Side-chain changes in a helical minibinder against a bacterial SpoVG family protein

A tyrosine on one strand of the target, a bacterial SpoVG family protein, lies where two helices of a 64-residue minibinder come together. It offers both an aromatic ring to lean against and a backbone available for hydrogen bonding. All structures here are computed, and every effect on binding is a prediction drawn from them, not a measurement.

Target sequence: MATTKKKQQETTTPQVEARIDRLVDGDFKTKAFASATIGGAFAVHGIRVIESDKGRFISMPQDSYKKNGETKYNDTFHAITAEARNALVDAVNDAYEQKLQEQQEQKGDAPDQAMSQQM

Starting binder sequence: MDFETRTKIMDYLAEAFLKAKTREEAEEYAKAARAELRKIVDDPDLDELFDQQYARFRREFGLD

Predicted structure:
Amino acid sequence: MATTKKKQQETTTPQVEARIDRLVDGDFKTKAFASATIGGAFAVHGIRVIESDKGRFISMPQDSYKKNGETKYNDTFHAITAEARNALVDAVNDAYEQKLQEQQEQKGDAPDQAMSQQM
Amino acid sequence: MDFETRTKIMDYLAEAFLKAKTREEAEEYAKAARAELRKIVDDPDLDELFDQQYARFRREFGLD
């Protein structure tokens, strides 16, 4: 739908569910890879969770390929509205935090976890 | 194909942009990041790969 006013507020953002496919071991700021399901109908893989003591960034997937001996990167997926970007980022962040909590519980209580006081 | 090389580039750029508060700081921190990557990545395409990722990070962080 095209508008001449450009103030269309009736965009419907599809539901976004996310999951952590794996946690990354080692000394990397990339901490996890995630997938998302969009509107219950499309799946996106290769989302990265990158985190440092300065914050967290959710990186969209991209392909790489060689052309004439040079490596090129292509973005394959991203949100084009702020509402959609926020929904995707929030879903991935929630899944990541839950995955970390599950991992800590799996290790027992050798390191204390604040999760028992949350809520 | 190289998980470590791509991940190192993205890790260094993400940290540079996460700690920067201005475009000028992002450029400064990214320059330092490239210099560090040159010491640990043995790939003749490093500068081009870095430039592609840097442009992407500038757009994602709204500093274009």
């Amino acid at each position: 739908m095209a508008t001449t006013k450009k103030k269309q507020q009736e965009t419907t953002t599809p539901q976004v569910e996310a999951r952590i496919d794996r946690l990354v071991d080692g000394d990397f700021k990339t901490k996890a890879f995630a997938s998302a399901t969009i509107g219950g109908a499309f799946a996106v893989h290769g989302i990265r969770v990158i985190e440092s003591d300065k914050g967290r960034f959710i990186s969209m997937p991209q392909d790489s390929y060689k052309k004439n001996g040079e490596t090129k990167y292509n973005d394959t997926f991203h949100a084009i509205t702020a509402e959609a970007r926020n929904a995707l980022v929030d879903a991935v962040n929630d899944a990541y935090e839950q995955k970390l909590q599950e991992q800590q519980e799996q290790k027992g209580d050798a390191p204390d976890q604040a999760m028992s006081q949350q809520m | 194909m190289d998980f470590e090389t791509r991940t190192k580039i993205m890790d260094y750029l993400a940290e540079a942009f996460l700690k920067a508060k201005t475009r000028e700081e992002a450029e400064e921190y990214a320059k330092a990041a490239r210099a560090e990557l040159r010491k640990i990545v043995d790939d003749p395409d490093l500068d081009e790969l870095f430039d592609q990722q840097y442009a992407r990070f500038r757009r994602e962080f709204g500093l274009d």

That tyrosine is target Y73. In the starting design, binder helix 3 follows the target strand from E70 to D75 and also reaches target F57, S59, M60 and Q62. Helix 1 crosses target R48 and I50 and meets the target loops around K29 and K54. Both chains can carry the same residue at the same number, so target residues are always labelled as such, and all others belong to the binder.

The first variant changes the starting design by M10I, E48R and L49I, and the modelled interaction gets much stronger. E48 pairs with target K72 but lies near the similarly charged target E70, whereas the new arginine forms a salt bridge with that glutamate. I10 keeps the methionine's contact with target R48 but leaves target I50, and I49 stays on target Y73 but leaves target T71. Relief of charge repulsion is a plausible cause, though no change is tested alone. All three are carried forward.

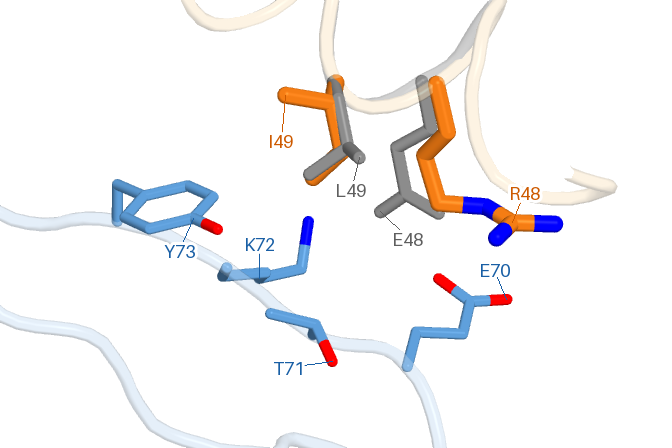
E48R and L49I beside target E70, T71, K72 and Y73, with old side chains gray, new ones orange and target residues blue. Each close-up shows one of several predicted models, with close polar atoms joined by dashes; some don't hold up in repeat predictions, and the text doesn't count them.

With K8L, R48E and E60Q, the modelled interaction becomes much weaker than in the best design so far, and the binder cannot be placed reliably. Beforehand, K8 only grazes target F28, and E60 rests on target F57. Returning position 48 to glutamate removes the positive partner of target E70, which may contribute. The changes are dropped.

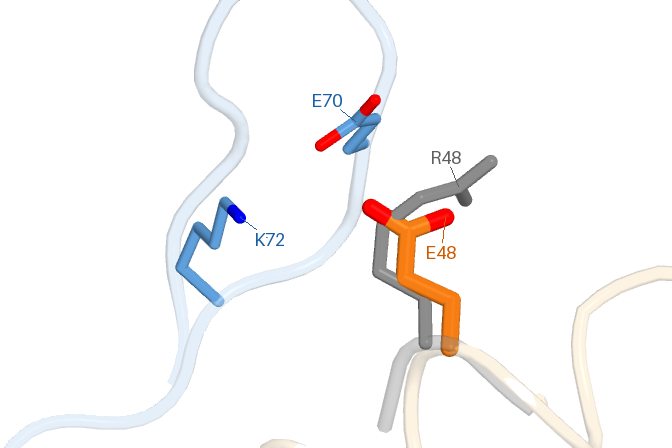
R48E beside target E70 and K72.

Q52N and R56I together make the modelled interaction much stronger. The shorter N52 preserves both the hydrogen bond to the backbone of target Y73 and the packing against that residue. R56 hydrogen-bonds to target S59, M60 and Q62 and pairs with target D75; isoleucine gives up this polar network and lies against target Q62 and Y73. E60 now takes over the backbone bond to target M60, suggesting that a compact nonpolar residue at 56 leaves room for its neighbour. Both changes are kept.

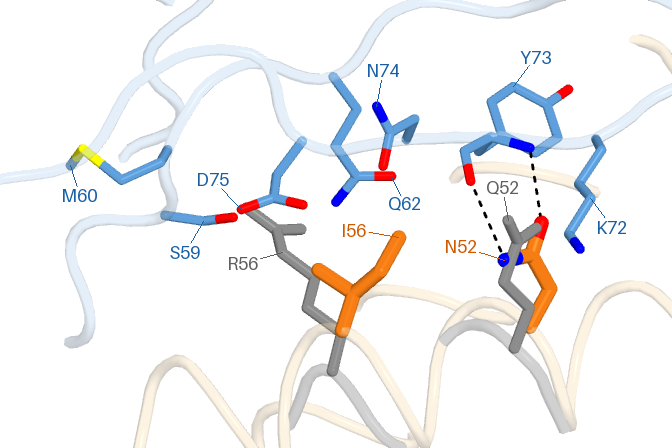
R56I and Q52N among target S59, M60, Q62, Y73 and D75.

The next variant carries D11I and F61K, and its modelled interaction is far weaker, with no dependable binding arrangement. D11 hydrogen-bonds to the backbone of target K29 and T30 and to the threonine's side chain, which isoleucine cannot do. Lysine, meanwhile, puts a charge where F61 meets target F57. Either loss could explain the result, and neither change is retained.

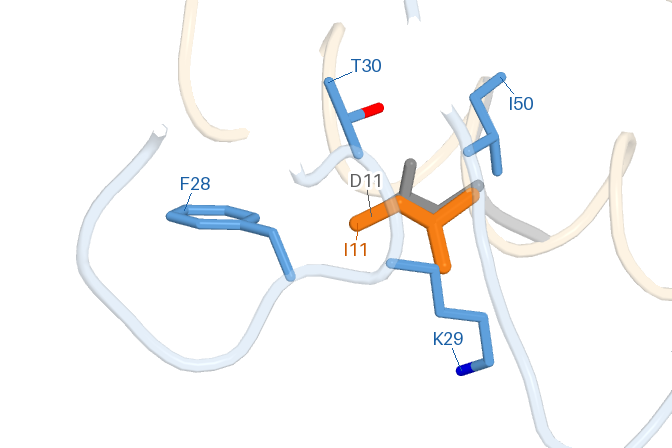
D11I near target F28, K29, T30 and I50, with the variant superimposed on the earlier pose.

Combining F57L with E60Q strengthens the modelled interaction. Binder F57 packs against target F57, while leucine makes only glancing contact. Q60 keeps the backbone bond to target M60 and adds hydrogen bonds to target S59 and D75. A neutral amide can donate hydrogen bonds and probably suits a nearby aspartate better than glutamate does. Its earlier appearance in a much weaker variant may therefore reflect the accompanying changes. This becomes the best design so far.

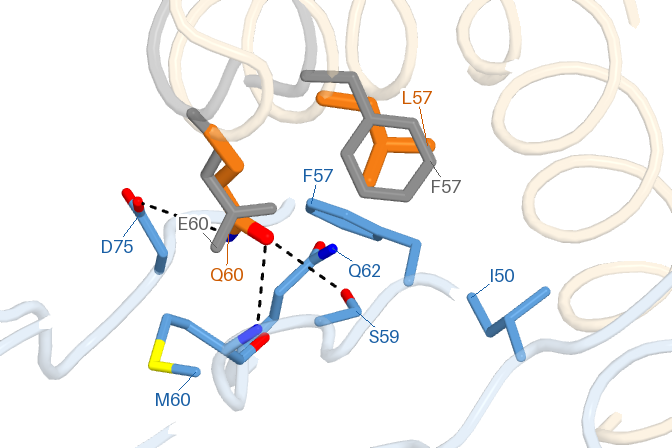
E60Q and F57L beside target F57, S59, M60 and D75.

R6A with I10V leaves the modelled interaction much weaker and the binder's position uncertain. Although R6 lies near the positive target R48, it hydrogen-bonds to target Q62 and leans on target Y73, while I10 touches target R48. Shortening both side chains probably removes support from helix 1, and the variant is set aside.

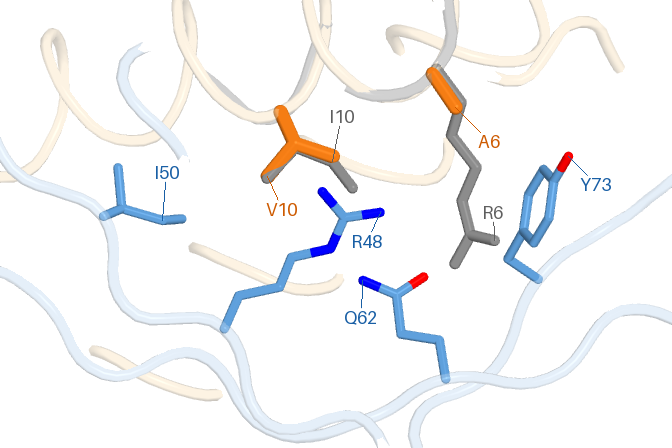
R6A and I10V near target R48, I50, Q62 and Y73, overlaid on the earlier pose.

When K8M, E15Y and R48T are introduced, the modelled interaction weakens sharply, and no trustworthy pose emerges. K8 has little contact to lose, but E15 forms a salt bridge with target K29, and binder R48 engages target E70 and the backbone of target T71. Removing a charge pair from each helix is a likely cost. The best design so far stands.

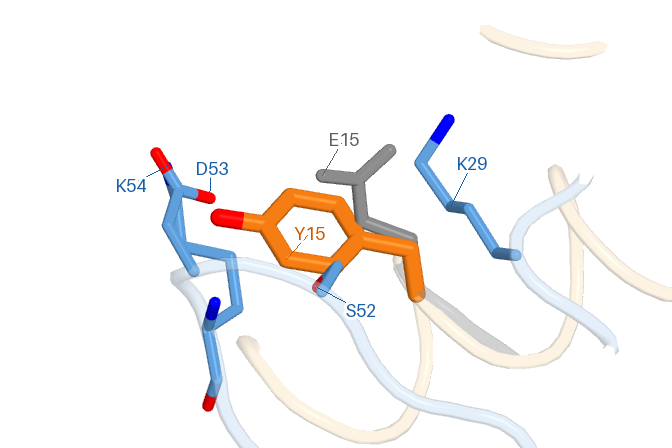
E15Y near target K29, S52, D53 and K54, overlaid on the earlier pose.

A variant bearing T7Y, D11H and R48K has a much weaker modelled interaction and is discarded. T7 touches target F28 and hydrogen-bonds to target R48, and D11 holds the adjoining target loop. Rings may fit poorly in place of these small polar groups, and lysine keeps arginine's charge without its hydrogen-bonding geometry. Without a reliable structure, these explanations remain conjecture.

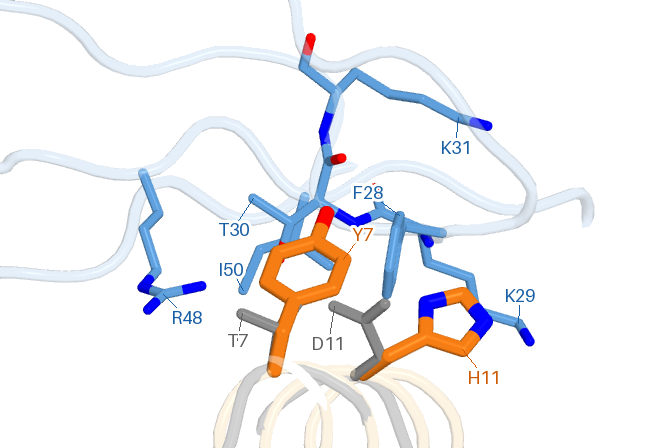
D11H and T7Y near target F28, K29, T30 and R48, overlaid on the earlier pose.

D11L and Q60A greatly weaken the modelled interaction, leaving no well-defined complex. Neither new side chain can hydrogen-bond, so the links from D11 to target K29 and T30, and from Q60 to target S59, M60 and D75, have no replacement. The two losses cannot be ranked, and neither change is adopted.

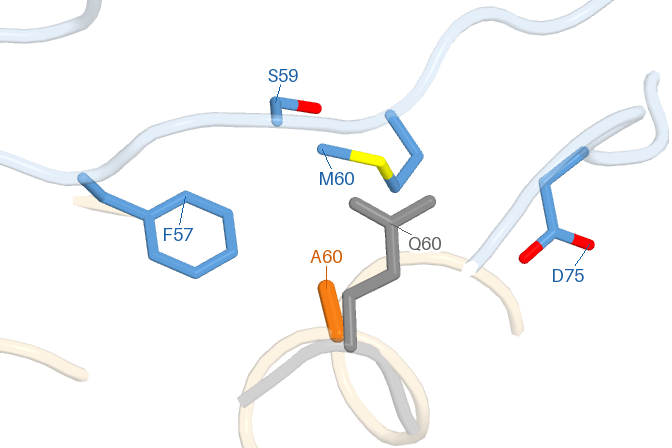
Q60A near target F57, S59, M60 and D75, overlaid on the earlier pose.

After the changes R6Y and I10Q, the modelled interaction is much weaker. Tyrosine preserves arginine's contacts with target Q62 and Y73 and packs against target R48. Glutamine exchanges the isoleucine's packing on target R48 for a hydrogen bond to target S59, while Q60 loses its own bond to that serine. A polar residue at 10 may thus compete for a partner already in use. The pair is not kept.

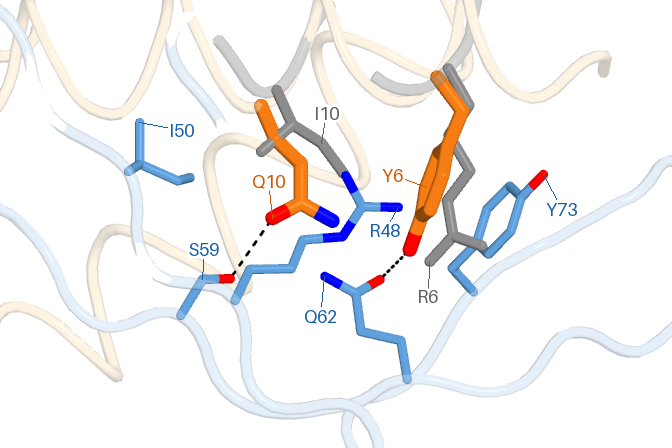
R6Y and I10Q among target R48, I50, S59, Q62 and Y73.

Pairing R6Y with I56M also gives a far weaker modelled interaction, this time without a credible pose. I56 nestles against target Q62, Y73, N74 and D75, where a longer, more flexible methionine may fit less well. Because R6Y occurs in both weakened variants, it could equally be responsible. R6 and I56 stay.

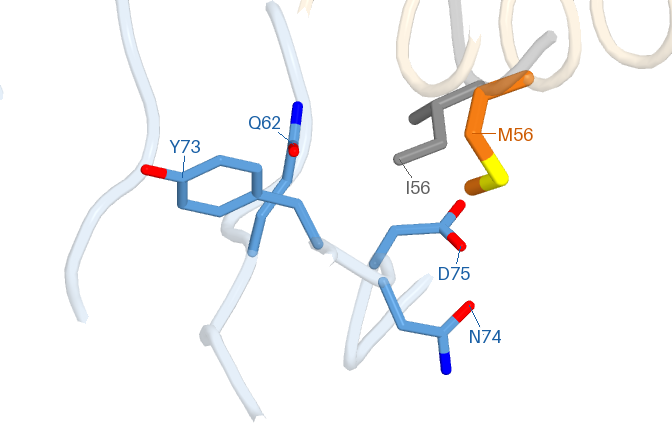
I56M near target Q62, Y73, N74 and D75, overlaid on the earlier pose.

A14F, R48H and I49V make the modelled interaction much weaker, and the binder docks differently. A14 sits against target I50, whereas phenylalanine meets target R22 and F33. Positions 48 and 49, previously on target E70 and Y73, lose all consistent contact. The large ring may not fit the alanine's space, although the helix 3 changes could also drive the shift. None is carried forward.

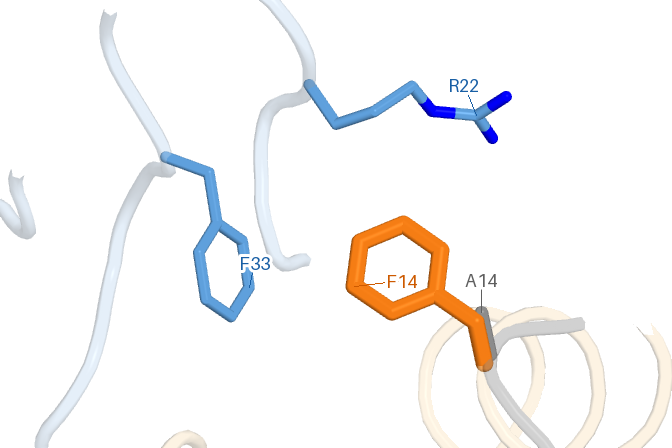
A14F with target R22 and F33, the old binder superimposed on the new pose.

For E15L, L18S and F61L, the result is a much weaker modelled interaction. L15 still touches target K54 but cannot form the salt bridge with target K29. L18 covers target K54 through F57, a surface that serine hardly reaches. L61 keeps contact with target F57, so the clearer losses lie in helix 1, and new contacts elsewhere apparently do not compensate. The variant is dropped.

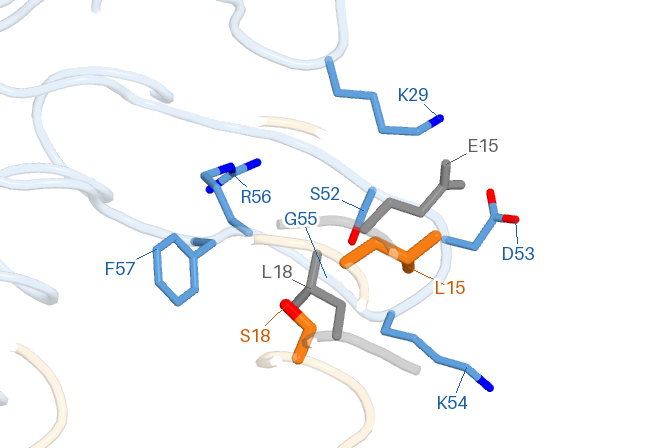
E15L and L18S beside target K29 and the target segment from S52 to F57.

The modelled interaction with K8M and Q60F is far weaker, and the binder finds no settled placement. Since K8 merely brushes target F28, the likelier cause is a bulky ring replacing the amide that bonds to target S59, M60 and D75, though K8M is not tested alone. The best design so far is unchanged.

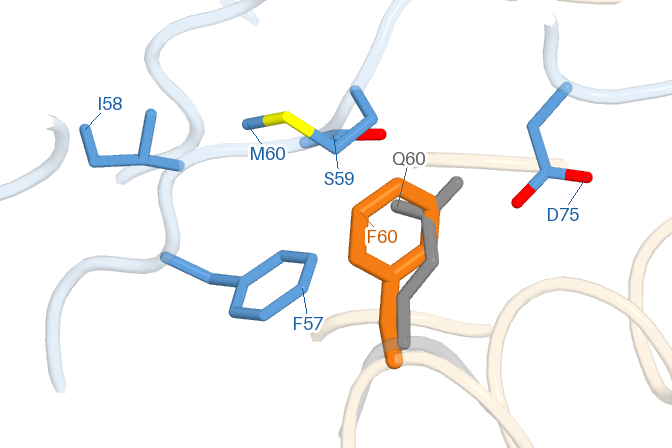
Q60F near target F57, S59, M60 and D75, overlaid on the earlier pose.

Introducing I10V, D11E and N52D weakens the modelled interaction greatly. V10 touches target I50 instead of target R48, and D52 keeps the backbone bond to target Y73 without the packing. E11 still touches target K29 but loses the aspartate's hydrogen bonds, while F3, E4 and T7 come away from target F33 and F28. Length, as well as charge, appears to matter at 11. These changes are left behind.

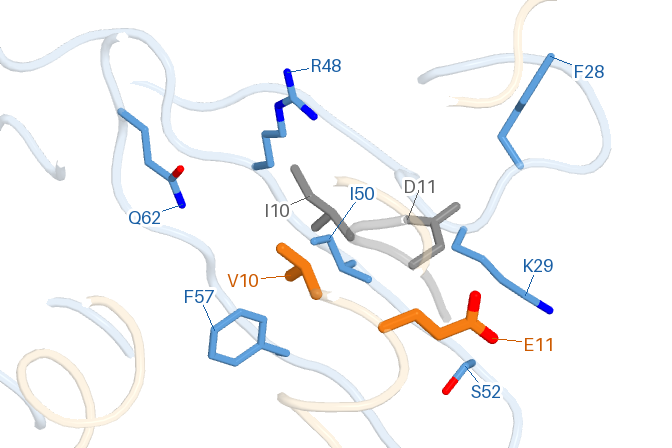
D11E and I10V among target F28, K29, R48 and I50.

D11E combined with L18R yields a much weaker modelled interaction. E11 gains a salt bridge with target K29 and a hydrogen bond to target S52, but again lacks the bonds to the loop backbone. R18 trades leucine's broad packing for a backbone bond to target K54. The start of helix 1 once more leaves target F28 and F33, suggesting that aspartate helps position it. D11 and L18 remain.

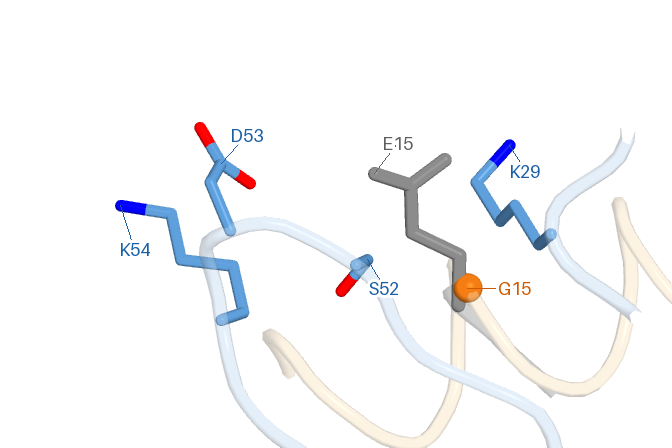
D11E with target K29, I50, S52 and K54, the old binder superimposed on the new pose.

With E15G and R59E, the modelled interaction gets weaker. The salt bridges from E15 to target K29 and from R59 to target D75 both disappear: glycine scarcely reaches the target, and E59 makes no lasting contact. L18 also loses its contact with target K54. The missing charge pairs, and perhaps glycine's poor helix propensity, could account for the decline. Neither change is kept.

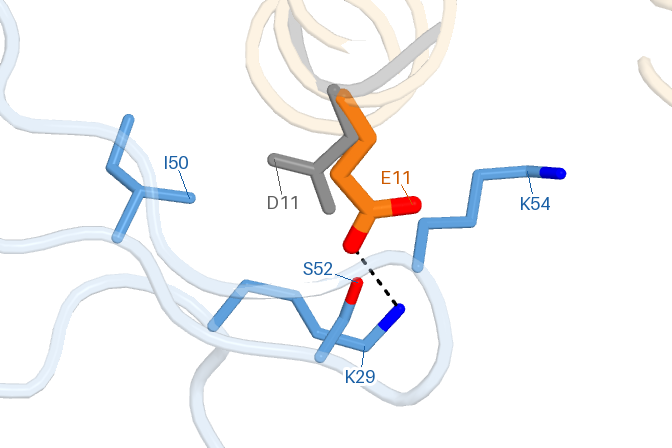
E15G beside target K29, S52, D53 and K54.

N52I and R59K produce a weaker modelled interaction and are not adopted. Isoleucine lies against target K72 and Y73 but cannot make the asparagine's backbone hydrogen bond. Lysine, despite its charge, does not maintain the salt bridge with target D75, and I56 loses contact with that aspartate too. Specific polar geometry seems to count for more here than added nonpolar surface.

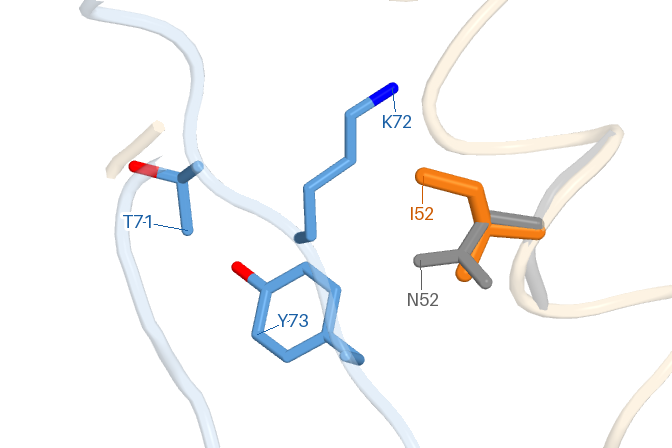
N52I beside target T71, K72 and Y73.

The best design overall carries M10I, E48R, L49I, Q52N, R56I, F57L and E60Q. Its modelled interaction is much stronger than that of the starting design, and its interface is predicted with confidence.

Final binder sequence: MDFETRTKIIDYLAEAFLKAKTREEAEEYAKAARAELRKIVDDPDLDRIFDNQYAILRRQFGLD

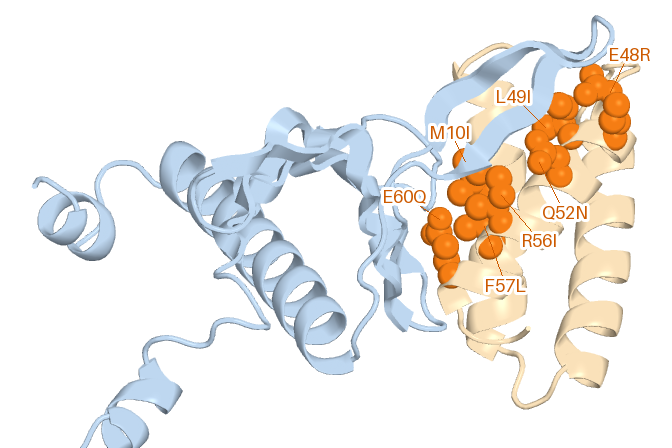
The whole final complex, with the target pale blue, the binder pale orange and side chains that differ from the start as orange spheres.

Because the changes come in groups, preferences at single positions are inferences. On helix 1, the predictions favor aspartate at 11 to hold the backbone of target K29 and T30, with small residues at 7 and 14 against target F28 and I50. They also favor arginine at 6 reaching target Q62 and Y73, isoleucine at 10 against target R48, glutamate at 15 opposite target K29, and leucine at 18 across target K54 to F57.

On helix 3, the predictions favor arginines at 48 and 59 facing target E70 and D75, isoleucines at 49 and 56 around target Y73, and phenylalanine at 61 on target F57. Neutral amides, asparagine at 52 and glutamine at 60, supply hydrogen bonds to the backbone of target Y73 and M60. The changes to avoid, by these predictions, are nonpolar replacements for the side chains that bond to the target backbone, a longer acid at 11, bulky rings at 7 or 14, polar residues at 10 or 18, and removal of the charge pairs with target K29, E70 and D75.